Fitting a nanobody to an archaeal NifU family protein

How does a binder grip a surface where acids, lysines and hydrophobic side chains lie side by side? Burying nonpolar groups tends to help, but each charged or polar group stripped of water needs a new partner. That is the problem posed by a largely helical site on our target, an archaeal SUF system NifU family Fe-S cluster assembly protein.

Target sequence: MSEQDQLTEEQEIYKENIIDHYKNPHNKCKLKNSTHTEKGINPMCGDHIVIYLHVTNDTITDVSFEGDGCAISQASISLLTDAIKGKKVTDALKLTESDIYELLGIPISHTRRKCALLSLTTLKKALE

Starting nanobody (VHH): EVQLVESGGGLVQAGGSLRLSCVASGIPINRYAPAWYRQPPGNERDWVATIANRLILYADSVKGRFTVSRDNAKNTLYLQMNSLEPEDTATYYCWDQYGRIWGQGTLVTVSS

Folding the sequences together gives this model.
């Protein structure tokens, strides 16, 4: 459970990375020549994303996204797209909810779980 | 200017260990999500490991044998390679997914 009254020094770094990814997202653009495209929506918060992938020989050779939403949902997809670029589809499909929490690096409250995980659920749908 | 410089490669016998280093310049280590790749002779680059915030991922072929870590004070990433086998022979590259920058590589040769 997230308790933000006293972040560790390392968690402060991860929080700053989240803010940076929210304000200056990586890979936020439409991907020309995508091979896979998937839309994800969190209707409770109004978060929405579109993931674009270019997959060649079981390798994710390029990835991008578009969307809007809360800081956690947008930073999550920005960080995730960095983490999966150049990876095998089979490796990306093995990612878990716990991996997304580790990617964000700070405690995620129960009410923020759907925001945090929109990226992963959308990615897995895109690769199915 | 952003640079990544790998070091620590060399010749080692099967079963041995090596520790690779990747020194980053021009960008703090805490803002980049680096990966290790390797290119066996005559083959394409293969992904080895990634560290991004707290997330650490390994290719199946190296799980349990290789460990990636970082040292913020030295702005350096490490790859500890244990139980090396001849199939691990490759030039190892550090790659920054944020900046899309490769290092020059360091050669690891594992003899039987």
């Amino acid at each position: 459970m997230s308790e933000q009254d006293q972040l560790t020094e390392e968690q402060e770094i991860y929080k700053e990375n989240i803010i940076d990814h929210y304000k200056n997202p990586h890979n936020k653009c439409k991907l020309k020549n995508s091979t896979h495209t998937e839309k994800g929506i969190n209707p409770m918060c109004g978060d929405h994303i579109v993931i674009y992938l270019h997959v060649t020989n079981d390798t994710i050779t390029d990835v991008s996204f578009e969307g809007d939403g809360c800081a956690i949902s947008q930073a999550s997809i920005s960080l995730l797209t960095d983490a999966i670029k150049g990876k095998k589809v089979t490796d990306a499909l093995k990612l878990t909810e716990s991996d997304i929490y580790e990617l964000l690096g700070i405690p995620i409250s129960h009410t923020r779980r759907k925001c945090a995980l929109l990226s992963l659920t959308t990615l897995k749908k895109a690769l199915e | 200017e952003v640079q990544l410089v790998e070091s620590g490669g060399g010749l080692v016998q099967a079963g041995g260990s090596l520790r690779l280093s990747c020194v980053a310049s021009g960008i703090p280590i805490n803002r980049y999500a680096p990966a290790w790749y390797r290119q066996p002779p005559g083959n394409e680059r293969d992904w080895v490991a990634t560290i991004a915030n707290r997330l650490i991922l390994y290719a199946d072929s190296v799980k349990g044998r290789f460990t990636v870590s970082r040292d913020n004070a030295k702005n350096t990433l490490y790859l500890q390679m244990n139980s090396l086998e001849p199939e691990d022979t490759a030039t190892y590259y550090c790659w920054d997914q944020y900046g899309r920058i490769w290092g020059q590589g360091t050669l690891v040769t594992v003899s039987s």

Nothing here has been measured, and all structures and effects on binding are a model's predictions. Numbering runs sequentially along each chain and follows no antibody scheme. Each mutant is made from the best design so far, the incumbent, and compared with it.

1. What happens when A52I enlarges a small side chain in the binder's CDR2? Computed binding goes up, and the mutant becomes the incumbent. Ala52 only grazes the target's Glu102 and Leu103, whereas Ile52 rests against its Asp82, Ala83 and Leu103. The binder's Gln97 also gains contact with target Lys85. The extra carbons probably fill space that alanine leaves open, covering nonpolar surface without adding a polar group.

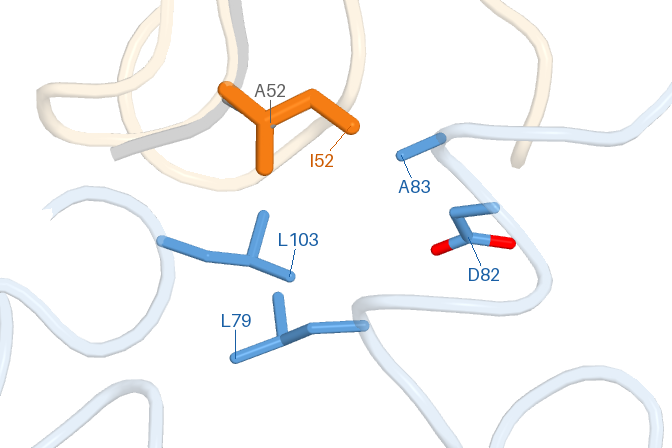
The A52I substitution, with the old side chain gray, the new one orange, and target Leu79, Asp82, Ala83 and Leu103 blue. Here and below, any dashes link polar atoms that lie close in one sampled model; only those that persist from model to model count as bonds in the text.

2. How does L55V, an exchange of one aliphatic residue for another in CDR2, fare? It ranks far lower, so leucine stays. Leu55 lies against the target's Asp99, Glu102 and Leu103, but the valine mutant cannot be placed on the target with confidence. Valine is shorter and branches nearer the backbone, which may spoil the fit, though there are no new contacts to inspect.

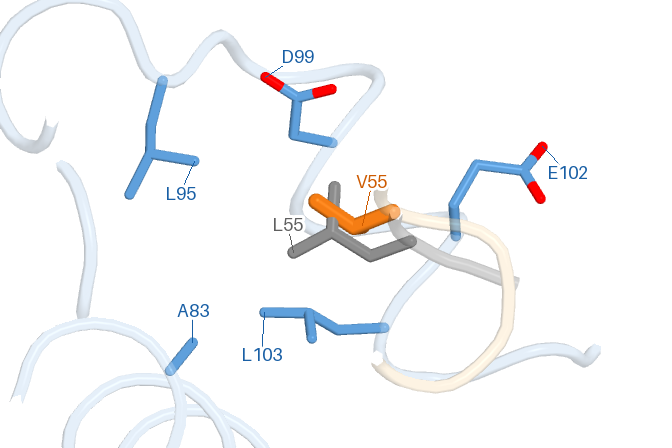
L55V beside target Ala83, Leu95, Asp99, Glu102 and Leu103.

3. What does a different ring in CDR3, Y98H, do? It ranks about level, and the incumbent keeps tyrosine. Tyr98 leans on the target's His26, and His98 preserves that contact while adding a hydrogen bond to it. A hydrogen bond at an interface usually replaces one to water, which may be why this one brings no clear gain.

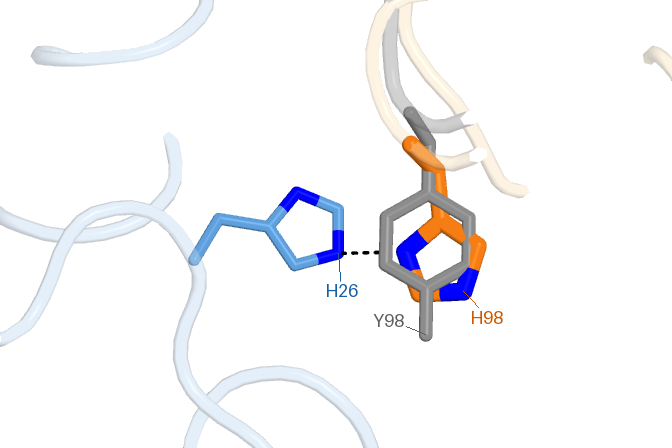
Y98H next to target His26.

4. What if I52Y puts an aromatic ring into CDR2? The mutant comes out far behind in the prediction, and isoleucine is retained. Ile52 fits against target Asp82, Ala83 and Leu103, while tyrosine yields no reliable pose. Taken with the alanine result, this suggests a space of limited size, which alanine underfills and a rigid phenol ring overfills.

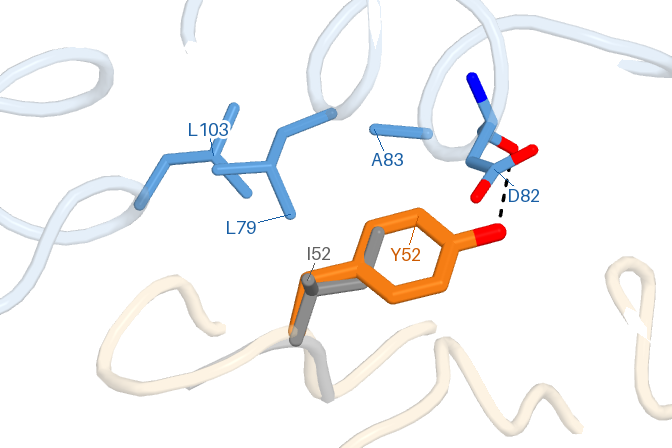
I52Y among target Leu79, Asp82, Ala83 and Leu103.

5. How does the design respond when N53D turns a CDR2 amide into an acid? Computed binding goes down sharply, and the substitution is dropped. Asn53 touches the target's Tyr14 and forms hydrogen bonds with its Asn17 and the backbone of its Leu103. The mutant's placement is uncertain. Aspartate has nearly the same shape, but its charged side chain cannot donate a hydrogen bond, so it plausibly fails to satisfy those partners.

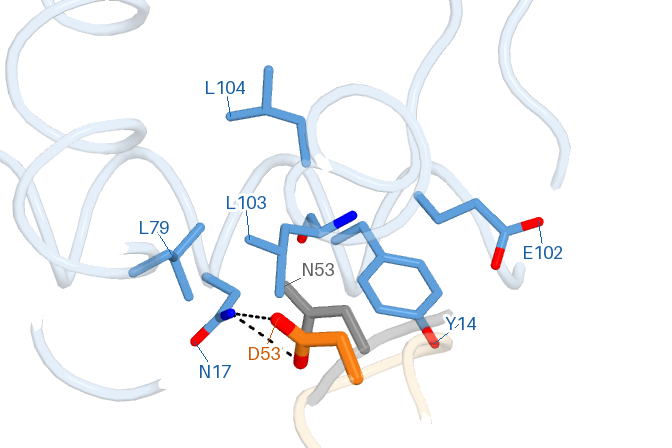
N53D with target residues including Tyr14, Asn17 and Leu103.

6. What comes of N30I, which makes a polar CDR1 position hydrophobic? It ranks higher and is carried forward. In the preceding incumbent, Asn30 just brushes target Ile13. Ile30 settles against the target's Glu10, Ile13 and Tyr14, and its backbone makes a hydrogen bond to target Asn17. Next door, the binder's Arg31 gains a salt bridge to target Glu16. Better coverage of the helix's nonpolar face is a likely reason for the gain.

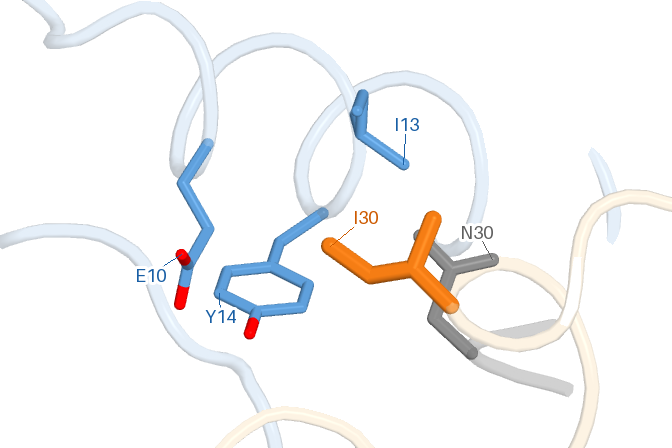
N30I alongside target Glu10, Ile13 and Tyr14.

7. Where does N53D/Y98W, changing CDR2 and CDR3 together, land? It falls far behind in the prediction, and neither substitution is kept. In the incumbent, Asn53 bonds to target Asn17 and the Leu103 backbone, while Tyr98 touches target His21 and His26 and bonds to the former. The mutant has no trustworthy pose. Since N53D alone was very damaging, it could account for the whole loss, and we cannot judge the tryptophan.

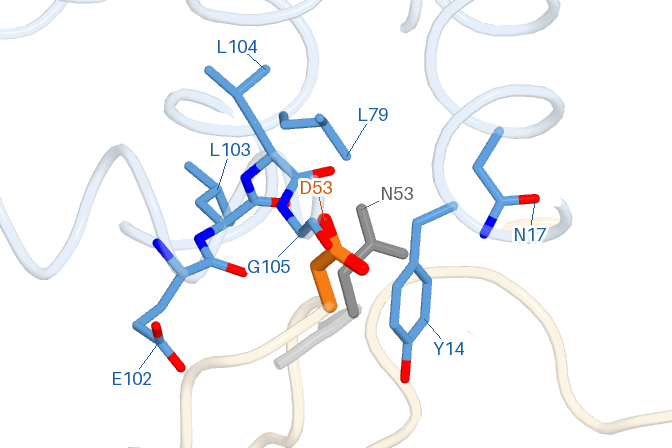
N53D, with the mutant laid onto the earlier design's pose, near target residues including Tyr14, Asn17 and Leu103.

8. What is the effect of R54H in CDR2? Computed binding goes down, so arginine remains. His54 keeps the contacts that Arg54 makes with target Tyr14, Glu102 and Gly105, including the hydrogen bond between backbones at Glu102, but loses the salt bridge to that glutamate. New packing between the binder's Asn53 and target Leu103 does not make up the difference. This acidic spot appears to prefer a long, positive side chain to a mostly neutral ring.

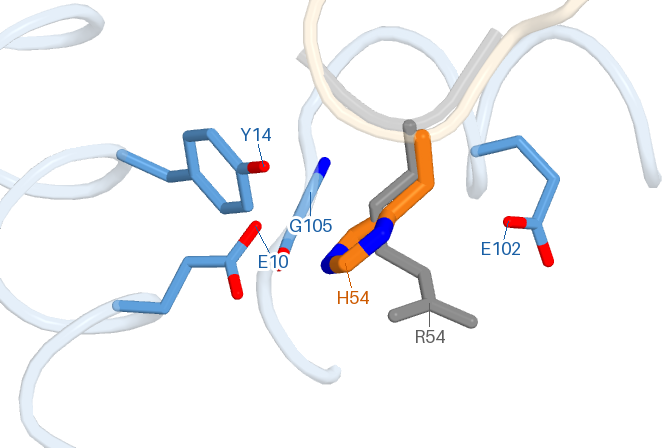
R54H with target Glu10, Tyr14, Glu102 and Gly105.

9. And if R31K trades one positive residue for another in CDR1? Computed binding is essentially unchanged, and the incumbent stands. Arg31 forms a salt bridge with target Glu16 and a hydrogen bond with target Asn17. Lys31 instead lies against target Ile13 and bonds to Asn17 through its own backbone. Either the new contacts compensate, or the salt bridge is worth little.

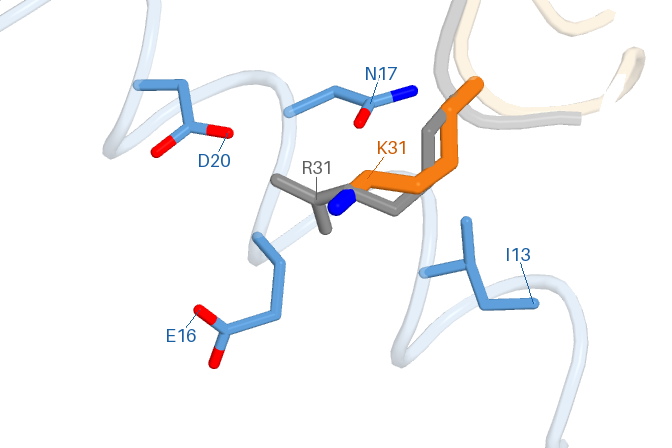
R31K near target Ile13, Glu16, Asn17 and Asp20.

10. What follows when L57R brings a charge into CDR2? The mutant ranks lower and is set aside. Leu57 only skims the target's Ala83 and Leu95. With Arg57 the nanobody adopts a different pose, in which that side chain meets target Glu12, Ile13 and Glu16 and forms a salt bridge with the last. The new contacts thus belong to another arrangement, apparently a less favorable one overall.

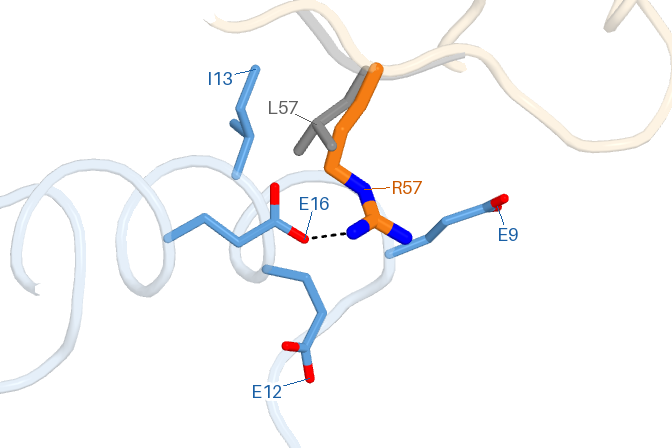
L57R, with the old binder laid onto the new pose, beside target Glu9, Glu12, Ile13 and Glu16.

11. What if R31G removes a CDR1 side chain altogether? The mutant comes out about even in the prediction, leaving the incumbent in place. Arginine's salt bridge to target Glu16 disappears, but Gly31 bonds to target Asn17 through its backbone, and the binder's Ala33 gains contact with target Asp82. With lysine and glycine both tolerated, that salt bridge looks dispensable, unlike the one made by the binder's Arg54.

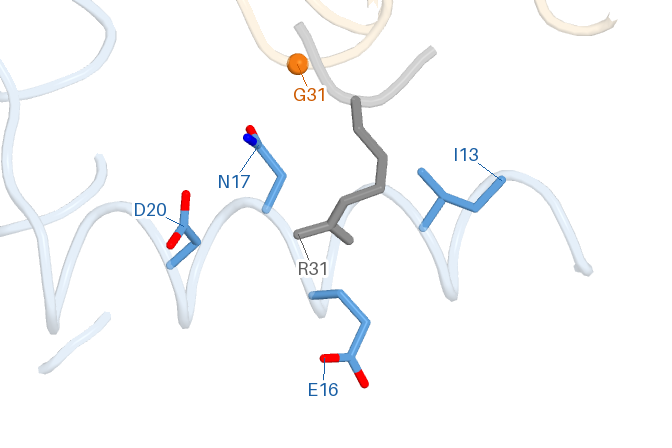
R31G facing target Ile13, Glu16, Asn17 and Asp20.

12. How does L55N, a polar replacement of similar size in CDR2, compare? It ranks far lower and is discarded. Leu55 covers parts of target Asp99, Glu102 and Leu103, whereas the asparagine mutant gives no dependable complex. Asparagine roughly keeps leucine's branching and valine keeps its hydrophobicity, yet both lose heavily, so the position seems to need both properties.

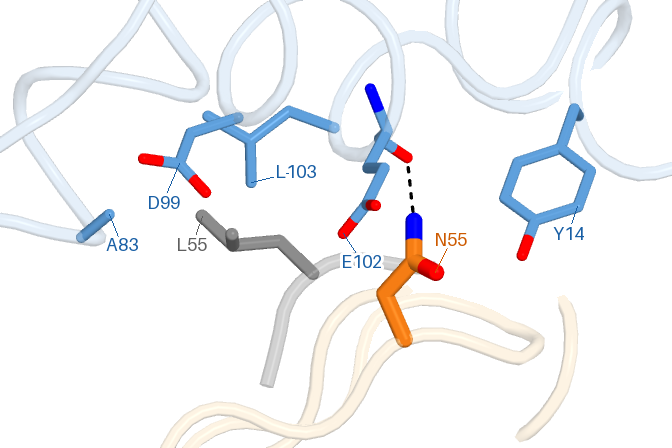
L55N with target Tyr14, Ala83, Asp99, Glu102 and Leu103.

13. What does R31L/Q97P, spanning CDR1 and CDR3, produce? It comes out ahead in the prediction, and both substitutions enter the incumbent. Leu31 rests on target Asn17, giving up arginine's bonds to that residue and Glu16. Pro97 loses glutamine's hydrogen bond to the backbone of target Asp82, but sits against Asp82 and Lys85 and bonds to the lysine through its own backbone. Elsewhere, the binder's Ala33, Tyr37 and Trp47 gain contacts with the target's Asp82, Gly86 backbone and Asp91, respectively, and binder Asp60 no longer lies near the like-charged Asp91. The whole interface may be better seated, but neither substitution can be credited alone.

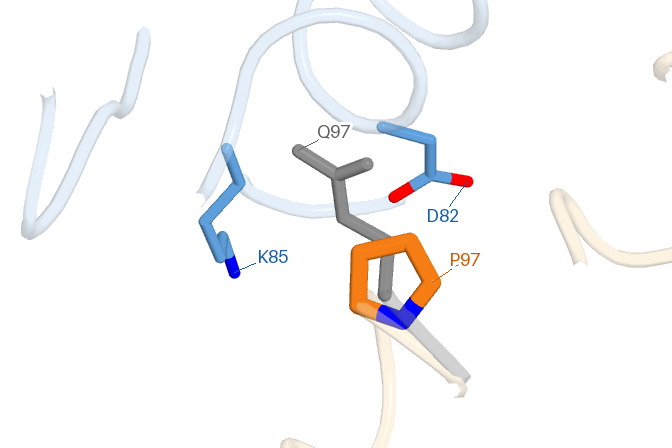
Q97P, with the old binder laid onto the new pose, next to target Asp82 and Lys85.

14. What is the result of N53G in CDR2? Computed binding goes down steeply, and asparagine stays. Gly53 makes a backbone hydrogen bond to target Tyr14 but lacks asparagine's bonds to target Asn17 and Leu103. The contacts just gained by the binder's Ala33, Tyr37 and Trp47 vanish, and its Asp60 and Lys63 approach like charges at target Asp91 and Lys94. With glycine and aspartate both faring badly, the neutral amide appears to hold the nanobody in register.

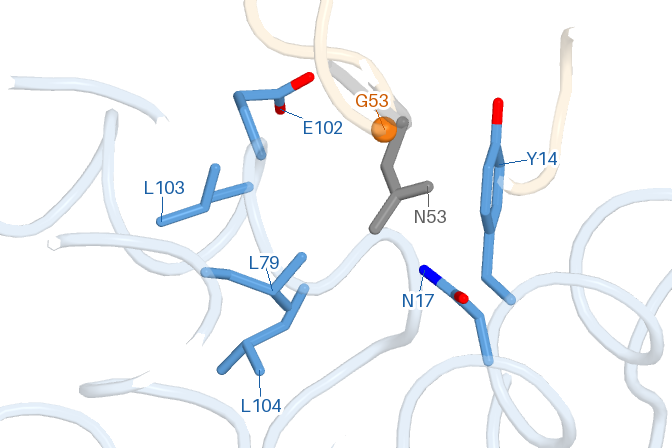
N53G amid target residues including Tyr14, Asn17 and Leu103.

15. How does P34L, replacing a CDR1 proline, turn out? It ranks higher and becomes the incumbent. Neither Pro34 nor Leu34 touches the target consistently, although the binder's Ile52 exchanges its contact with target Ala83 for one with Leu79. Direct contacts do not explain the gain. Removing proline's backbone restraint might let neighboring residues settle differently.

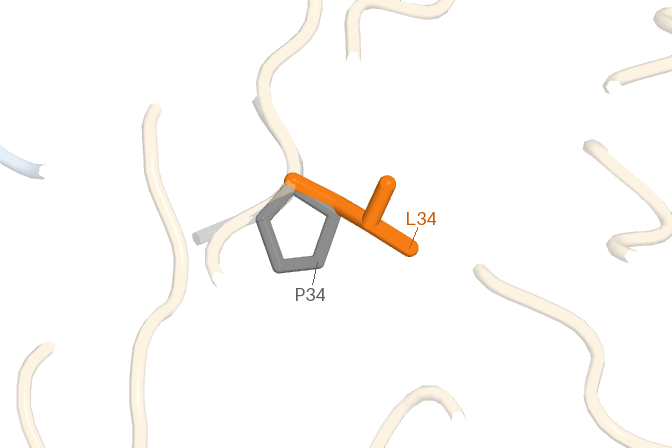
P34L, with no target residue near enough to be drawn.

16. What does L55V do in CDR2 now that other positions have changed? It comes out far behind in the prediction, and leucine is kept. Val55 still touches target Asp99, Glu102 and Leu103, but loses the hydrogen bond that joins the backbones of Leu55 and Glu102. The binder's Ile30 and Tyr32 also lose contact with target Ile13 and His26, respectively. Valine's shorter, earlier-branching shape may displace the backbone, with effects reaching CDR1.

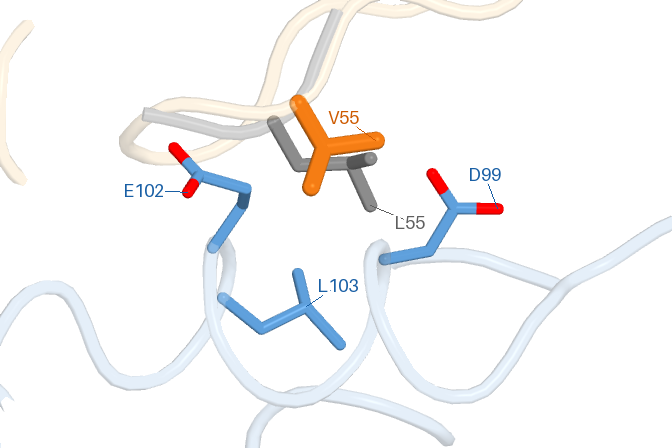
L55V against target Asp99, Glu102 and Leu103.

The best design overall carries N30I/R31L/P34L/A52I/Q97P. It ranks far higher than the starting nanobody, and its interface is predicted with confidence.

Final sequence: EVQLVESGGGLVQAGGSLRLSCVASGIPIILYALAWYRQPPGNERDWVATIINRLILYADSVKGRFTVSRDNAKNTLYLQMNSLEPEDTATYYCWDPYGRIWGQGTLVTVSS

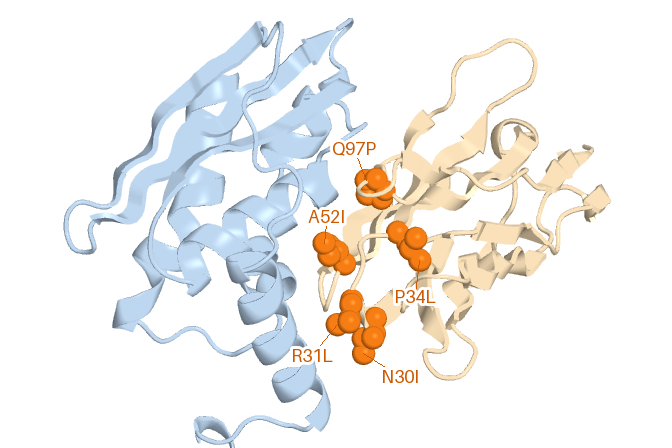
The whole final complex, with the target pale blue, the binder pale orange, and side chains that differ from the start as orange spheres.

So what does this target want from a binder? The predictions favor a closely fitted CDR2 around the target's Glu102 and Leu103. That means a medium-sized aliphatic residue at binder position 52, a neutral amide at 53 to link target Asn17 with the Leu103 backbone, a positive arginine at 54, and leucine's length and shape at 55. Around this core, they favor a hydrophobic residue at 30 against target Ile13, leucine over proline at 34, and Leu31 together with Pro97. Position 31 tolerates very different side chains, and 98 accepts histidine about as well as tyrosine. The predictions argue against tyrosine at 52, aspartate or glycine at 53, histidine at 54, valine or asparagine at 55, and arginine at 57.